Q: How does a small protein grip a surface where greasy side chains lie among charged ones, when burying the first pays and burying the second without a partner costs? The target is a cytidyltransferase-like domain-containing protein from the Parcubacteria group, and the binder has 77 residues.

Target: MLPDTIAEPIKGKKVMVFGVFDGLHEGHRSFLSQARGLGDYVIAVVARDEVVEKLKGRSPLRPLESRIEELRKSGVIGEAVAGDTEPGRYSMVEAHRPAVIAFGYDQDALRADFMSRLDRFDFQIDVLVLKSFEPEKYHSSRMR

Starting binder: NEEEREREMRELARELEELRAELRRLRREIRRLRRAPRSPENRRRLREVRREYERKRAEQEEVARRLRPFLFFSPWD

Predicted structure:
């Protein structure tokens, strides 16, 4: 329901998130739904297999294409795209020019790295940290 | 161990945040000095602040390089 006095609804307000998304679970869905609430359109940037292996020492359980496909089927995002071949580049941020970038509560390193490069972009980006979603509701599913 | 790695990650992230704050302050000062009259004093100060800015930029890149192994590490995974 639109308020009586607002300007036009923000159309195409893009929210960008980052992750490996190696097996989509309810925690991811909650995170993506929170991101969806910050704008009209969520772009999920999915880490490439070789980048994850280079940084963590092991590959994701699911190949990149499968992780992207599962995100697209989730019903809560507008687009899922592959990340850069090298960490720290953030080329999808320049390409998509999101209004908001949202990080999970467990992504402090990634957020700090992105923030250190924020002045590279010639447009305004709001950077937000999303809360841990209802721990009691999802706690038992994580312990399984 | 993983607790030590988590501490290292948090320290690097905090250092990077501090460097960002310092770089923002230096950038503001550079902008101020570029708008000021171009006296010899202001020119000397601008050179000094620009040198400090570049030194902090180099530190920022080094800290970011050290943080990269942690970008997709979660102690909760």
């Amino acid at each position: 329901m639109l308020p009586d006095t607002i300007a036009e609804p923000i159309k195409g307000k893009k929210v960008m998130v980052f992750g490996v998304f190696d097996g989509l679970h309810e925690g991811h869905r909650s995170f993506l739904s929170q991101a969806r609430g910050l704008g009209d359109y969520v772009i999920a940037v999915v880490a490439r297999d070789e980048v994850v292996e280079k940084l963590k020492g092991r590959s994701p359980l699911r190949p990149l294409e499968s992780r992207i496909e599962e995100l697209r089927k989730s019903g809560v995002i507008g687009e899922a795209v592959a990340g850069d071949t090298e960490p720290g580049r953030y080329s999808m941020v320049e390409a998509h020019r999101p209004a908001v970038i949202a990080f999970g509560y467990d992504q402090d390193a990634l957020r700090a790295d992105f923030m250190s490069r924020l002045d590279r972009f010639d447009f305004q980006i709001d950077v937000l940290v999303l809360k841990s979603f209802e721990p009691e509701k999802y706690h038992s599913s994580r312990m399984r | 161990n993983e607790e030590e790695r988590e501490r290292e990650m948090r320290e690097l992230a905090r250092e990077l945040e501090e460097l960002r704050a310092e770089l923002r302050r230096l950038r503001r000062e550079i902008r101020r000095l570029r708008r000021a009259p171009r006296s010899p004093e202001n020119r000397r100060r601008l050179r000094e602040v620009r040198r400090e800015y570049e030194r902090k930029r180099a530190e920022q890149e080094e800290v970011a390089r050290r943080l990269r192994p942690f970008l997709f590490f979660s102690p909760w995974d």

A: It has to match both shape and polarity, here using two helices and a tail. All the structures and binding effects that follow are computed estimates, with no experiment behind them.

Q: Is L16Y together with F73Y an upgrade on the starting binder?

A: No, a large predicted downgrade, with no reliable bound arrangement. The binder's L16, in the first helix, originally rests against target A112 and S116, while F73 in the tail has no lasting contact. Tyrosine may be too bulky at 16, though this pair cannot separate the two effects.

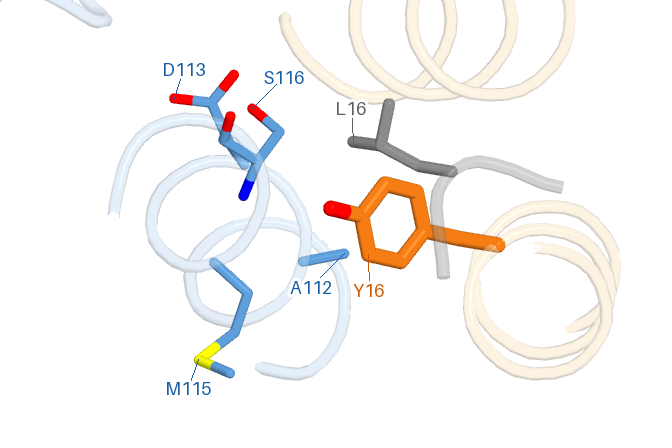
L16Y beside target A112, D113, M115 and S116, with the old side chain gray, the new one orange and target residues blue. In every panel, a dashed line is a polar contact in that particular model; only those that persist from model to model count as bonds in the text.

Q: In what direction, if any, would E61Q move binding?

A: Downward, in the model. E61 in the binder's second helix only grazes target R117, and Q61 has no steady partner. Removing a negative charge near that arginine may cost some attraction. Binder L67 also loses target D113, although W76 gains target H28.

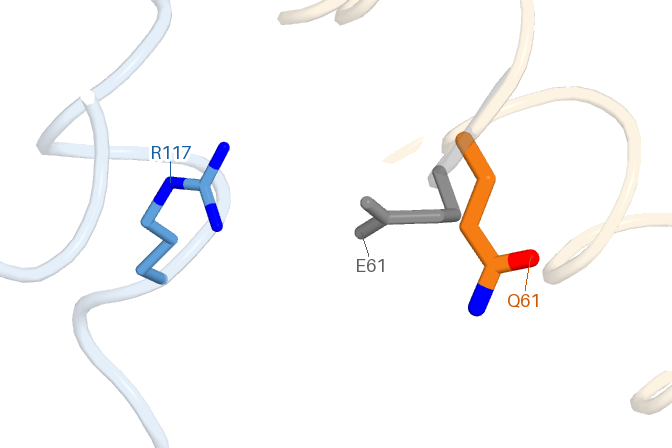
E61Q near target R117.

Q: What's the verdict on L67R with F73W?

A: Strongly unfavourable, with much weaker predicted binding and no dependable pose. Binder L67, in the second helix, lies against target A109 and D113. Arginine might seem a match for the aspartate, but it puts a long, charged chain in place of a compact, greasy one. The larger tail ring could also be responsible.

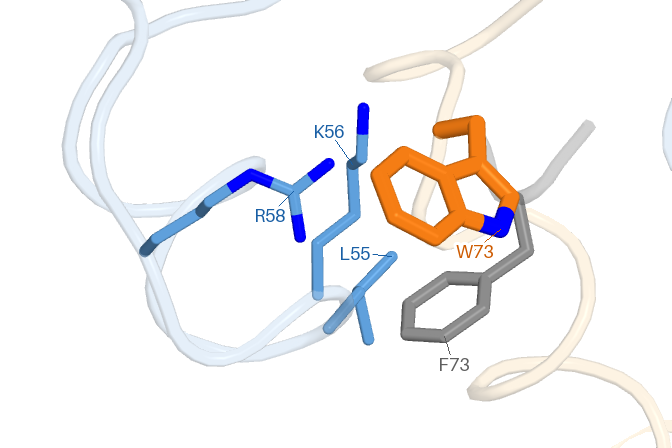
F73W, laid onto the earlier design's pose, near target L55, K56 and R58.

Q: Is R20F an upgrade?

A: No, the prediction is a downgrade. R20 in the binder's first helix leans on target M115 and hydrogen-bonds to its backbone. Phenylalanine spreads across target M115, S116 and L118 but cannot donate that bond. The wider contact apparently fails to repay the loss.

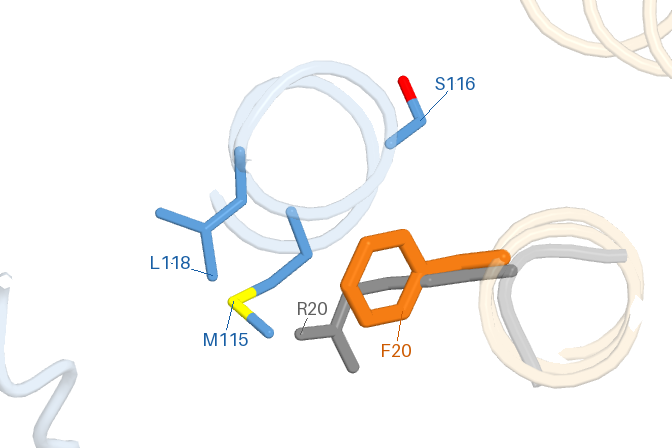
R20F with target M115, S116 and L118.

Q: Which way would A64W with F72E move binding?

A: Sharply downward, by the prediction, which finds no convincing complex. Binder A64, in the second helix, just brushes target D113 and R117. F72, in the tail, nestles among target V20, A47, L55 and K56. A carboxylate probably suits that largely greasy pocket poorly, and tryptophan may crowd the helix.

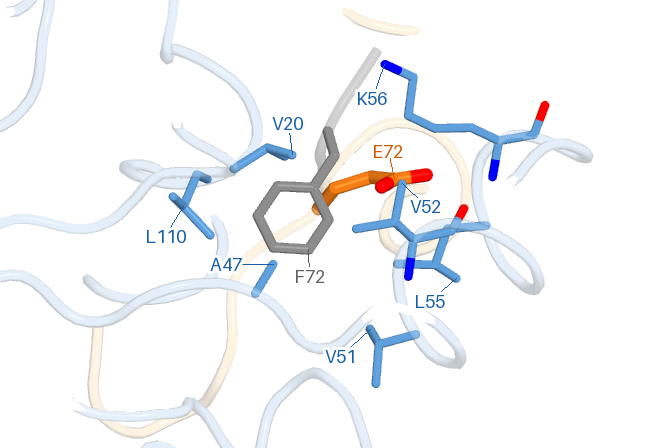
F72E, laid onto the earlier design's pose, among target V20, A47, V51, V52, L55, K56 and L110.

Q: And the verdict on R20F paired with V49A?

A: Unfavourable, with weaker binding expected. Binder position 49, in the second helix, stays off the target either way. F20 again trades the hydrogen bond to target M115 for broader packing, the likely cause given its result alone. A new salt bridge from binder D77 to target K56 does not rescue it.

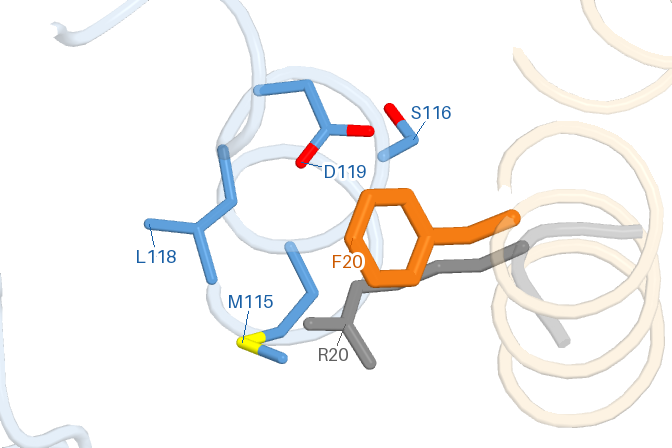
R20F beside target M115, S116, L118 and D119.

Q: Is L67F an upgrade?

A: No, a large downgrade in the model, leaving no trustworthy pose. Phenylalanine keeps the hydrophobic character of the binder's leucine, so shape is the likely problem. The space against target A109 and D113 seems unable to take a rigid ring.

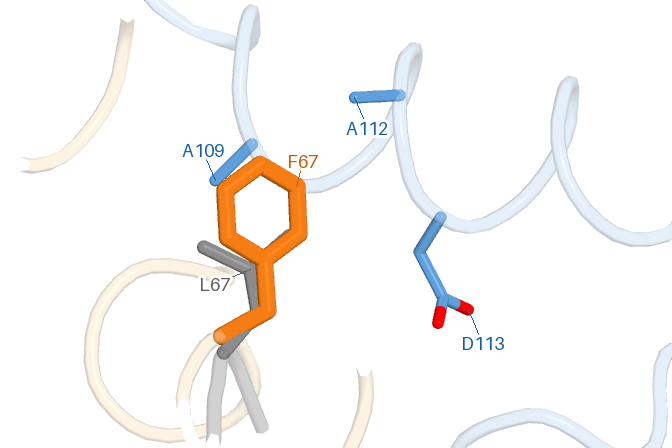
L67F against target A109, A112 and D113.

Q: Where would L16H with L71M take binding?

A: Far downward, according to the prediction, with no credible placement. Both binder leucines lie on the same target helix: L16 on A112 and S116, and L71, at the end of the second helix, on A109, L110 and D113. Histidine adds a polar ring and methionine adds flexibility, and either could spoil the fit.

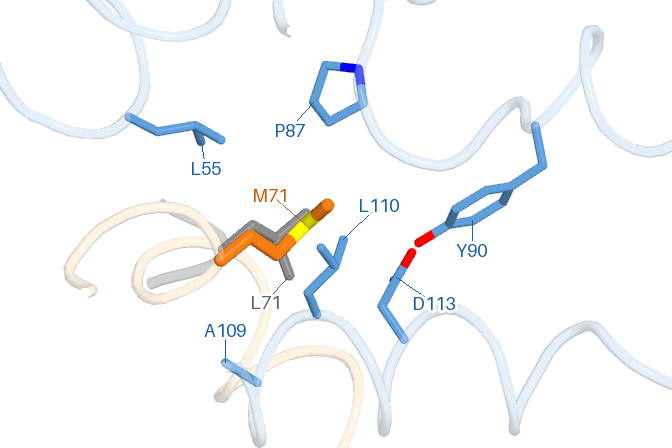
L71M among target L55, P87, Y90, A109, L110 and D113.

Q: What's the verdict on L16Y alone?

A: Very unfavourable: predicted binding is much weaker, again without a reliable pose. This replacement is therefore enough to account for the earlier result with F73Y. Target A112 and S116 have small side chains, which probably let the helices approach too closely for a ring. The starting binder remains the running best.

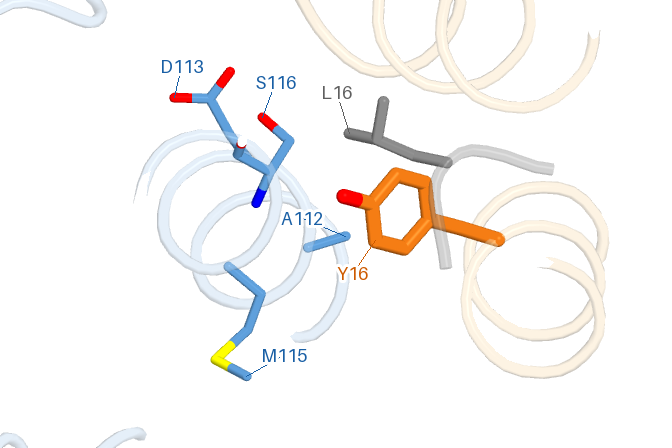
L16Y facing target A112, D113, M115 and S116.

Q: Is P75D with D77Q an upgrade?

A: Yes, a predicted upgrade, and it becomes the running best. In the binder's tail, P75 has no lasting contact and D77 only skims target K56. Now D75 forms salt bridges with target K56 and R58. Q77 uses its backbone to hydrogen-bond with target V20, F21 and H28, and also bonds to D106 and rests on Q107. Binder S74 and W76 gain contacts too. The tail seems to settle with its charge better placed, though the credit belongs to the pair.

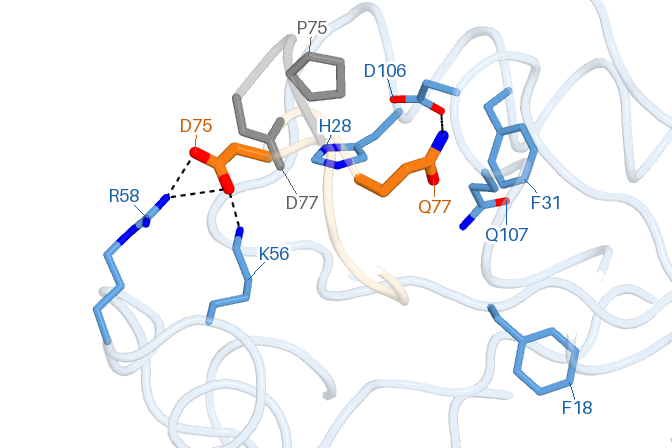
D77Q and P75D, with the old binder laid onto the new pose, near target H28, K56, R58, D106 and Q107.

Q: In what direction would A64R move binding from there?

A: Upward, as modelled, so it joins the running best. Where the binder's alanine hardly reaches the target, arginine hydrogen-bonds to target S116, including its backbone, and lies along R117. Those gains appear to outweigh having like charges close together. Binder R24 also picks up a salt bridge to target D119, while Q60 stops packing on S116.

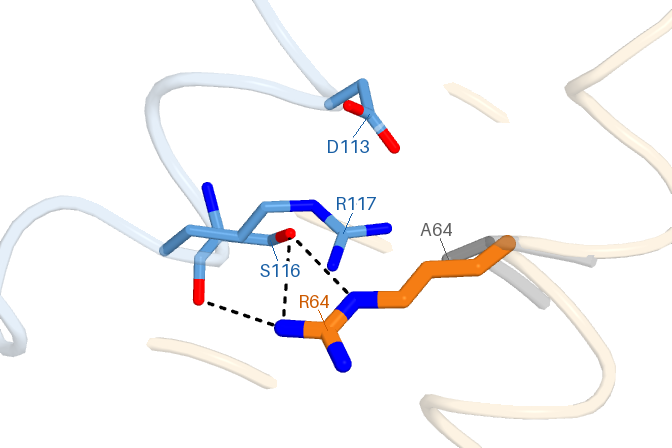
A64R with target D113, S116 and R117.

Q: What's the verdict on R68I?

A: Neutral. Predicted binding is about unchanged, and R68 stays. In the binder's second helix, arginine touches target L55 and P87, while isoleucine keeps only P87. Binder E61 gains a salt bridge to target R117, and R64 swaps the backbone of target S116 for that of G88. These exchanges may roughly cancel.

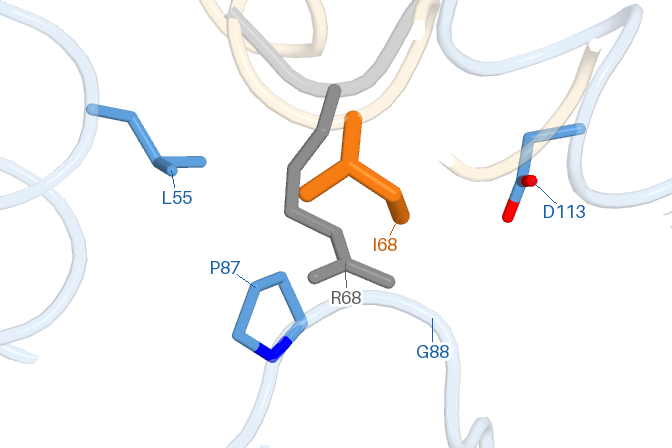
R68I near target L55, P87, G88 and D113.

Q: Is A13F with F72G an upgrade?

A: No, a large computed downgrade, with no dependable complex. Binder A13, in the first helix, lightly touches target D108 and A112, where a ring might clash. Glycine at 72 removes the ring that fills the pocket by target V20, A47 and L55, and makes the tail more flexible. Either could be enough.

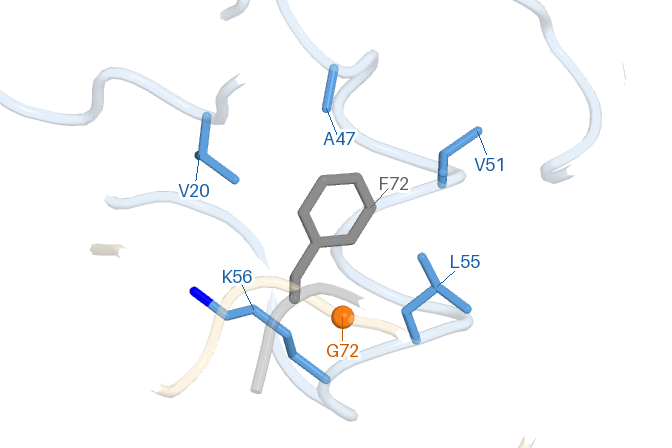
F72G beside target V20, A47, V51, L55 and K56.

Q: Which way, if any, would R27F move binding?

A: No real direction; the prediction stays about put, and R27 is kept. In the running best, this first-helix arginine only brushes target D119, and phenylalanine finds no steady partner. With binder R24 already pairing with D119, there is probably little to lose.

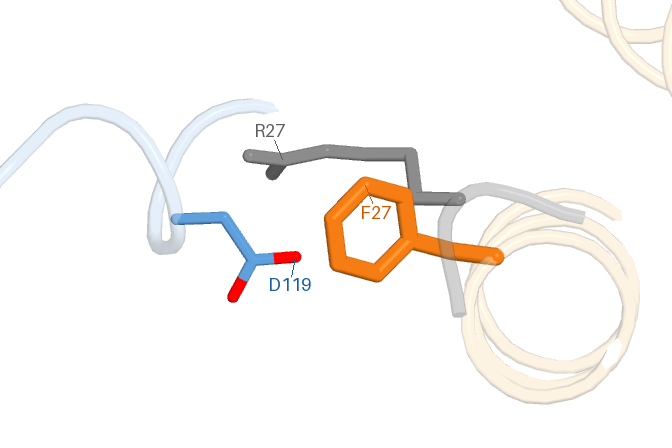
R27F near target D119.

Q: What's the verdict on R50E with Q77D?

A: Unfavourable, with weaker modelled binding. Binder position 50, in the second helix, has no steady contact in either form. Returning 77 to aspartate loses the bonds to target V20, F21 and H28 and the packing on Q107. That makes Q77D the likelier cause, although the charge reversal at 50 could act from a distance.

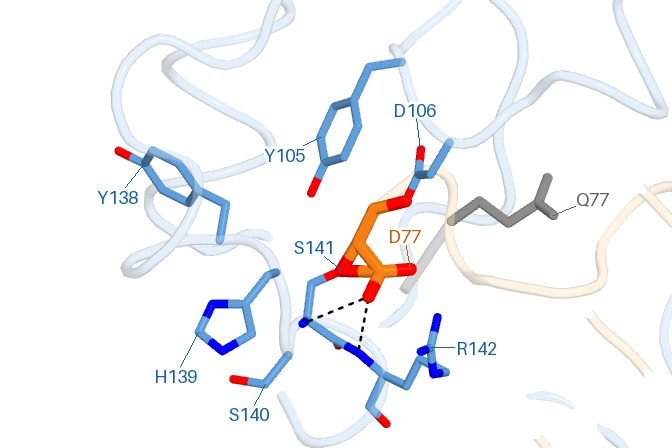
Q77D, with the old binder laid onto the new pose, shown with target Y105, D106 and Y138 through R142.

Q: Is F72Y with W76N an upgrade?

A: Yes, the model calls it an upgrade, and both enter the running best. Binder Y72 keeps a ring against target V20, A47 and L55, and its backbone hydrogen-bonds to K56. N76 retains the backbone bond to target H28 but gives up tryptophan's packing on H25, G27, F31 and D106. With packing lost, the contacts do not readily explain the gain, and neither replacement can be credited alone.

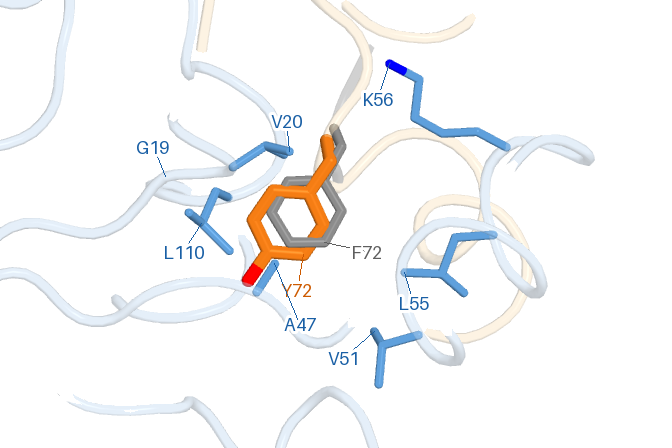
F72Y among target V20, A47, V51, L55, K56 and L110.

Q: In what direction would R20F with Q77D move binding?

A: Downward, by the prediction. Binder F20 covers target M115, S116, L118 and D119 but again lacks the hydrogen bond. D77 merely grazes target H25 and H28, losing the glutamine's network. Binder D75 also loses its salt bridges and N76 its bond to target H28, suggesting that the tail's contacts depend on one another.

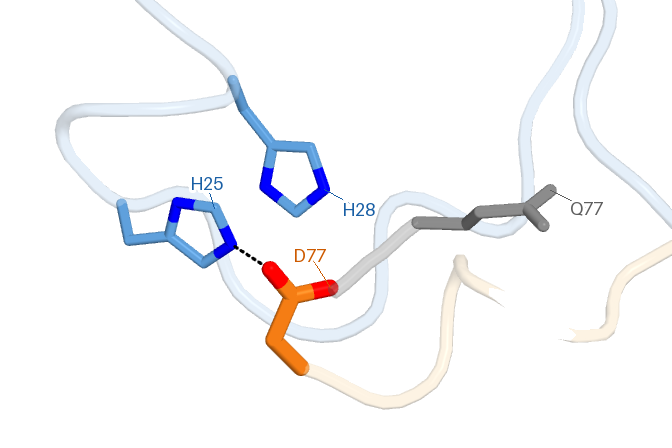
Q77D, with the old binder laid onto the new pose, near target H25 and H28.

Q: What's the verdict on R64D with F73L?

A: Strongly unfavourable in the model, which yields no reliable pose. Aspartate at binder 64 could in principle attract target R117, but it is probably too short to reproduce arginine's bonds to S116, and it sits near the acidic D113. Binder F73 only skims target K56, yet its replacement may contribute too.

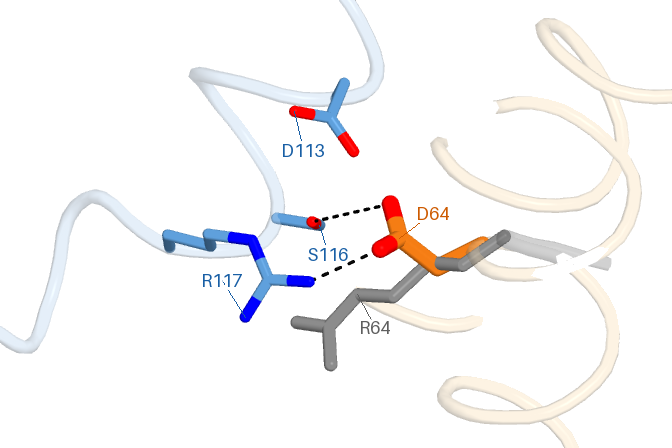
R64D with target D113, S116 and R117.

Q: Is F70V with F73Y an upgrade?

A: No, a large predicted downgrade, and the binder shifts on the target. F70, late in its second helix, only brushes target A109, and V70 brushes L55 instead. Y73 loses the faint contact with target K56. Binder R68 and L71 come off target L55, and R24 loses D119. The original rings may support the binder's own shape, since their direct contacts explain little.

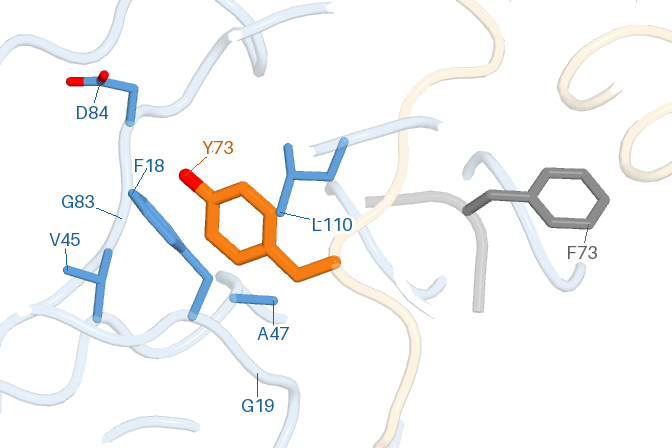
F73Y, with the old binder laid onto the new pose, shown with target F18, G19, V45, A47, G83, D84 and L110.

Q: Which design is best overall?

A: The one carrying A64R, F72Y, P75D, W76N and D77Q. It is predicted to bind far better than the start, with a confidently modelled interface.

Its sequence: NEEEREREMRELARELEELRAELRRLRREIRRLRRAPRSPENRRRLREVRREYERKRAEQEEVRRRLRPFLYFSDNQ

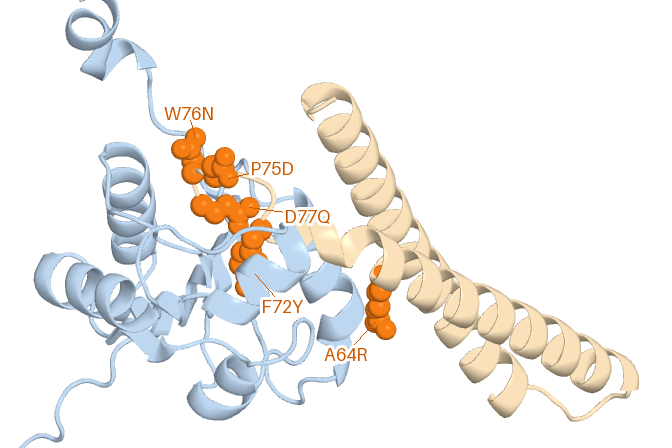
The whole final complex, with the target pale blue, the binder pale orange and side chains that differ from the start as orange spheres.

Q: What does this target want from a binder?

A: The predictions favor leucines at binder 16 and 67 against the target helix bearing A109, A112 and S116, with L71 alongside. Around them they favor long polar side chains: R20 bonding to the backbone of target M115, R64 bonding to S116, and E61 near R117. In the tail they favor an aromatic ring at 72 against target V20, A47 and L55, an acid at 75 for K56 and R58, and glutamine at 77 by V20, F21, H28 and Q107, though this evidence comes from paired replacements. Binder 27 and 68 tolerate the hydrophobic replacements tried, and 76 need not be large.

They argue against rings at binder 16 or 67 and against trading R20's hydrogen bond for greasy area. Less directly, they disfavor removing the ring at 72, placing aspartate at 64 or 77, and changing F70 and F73 together, however little those two touch the target.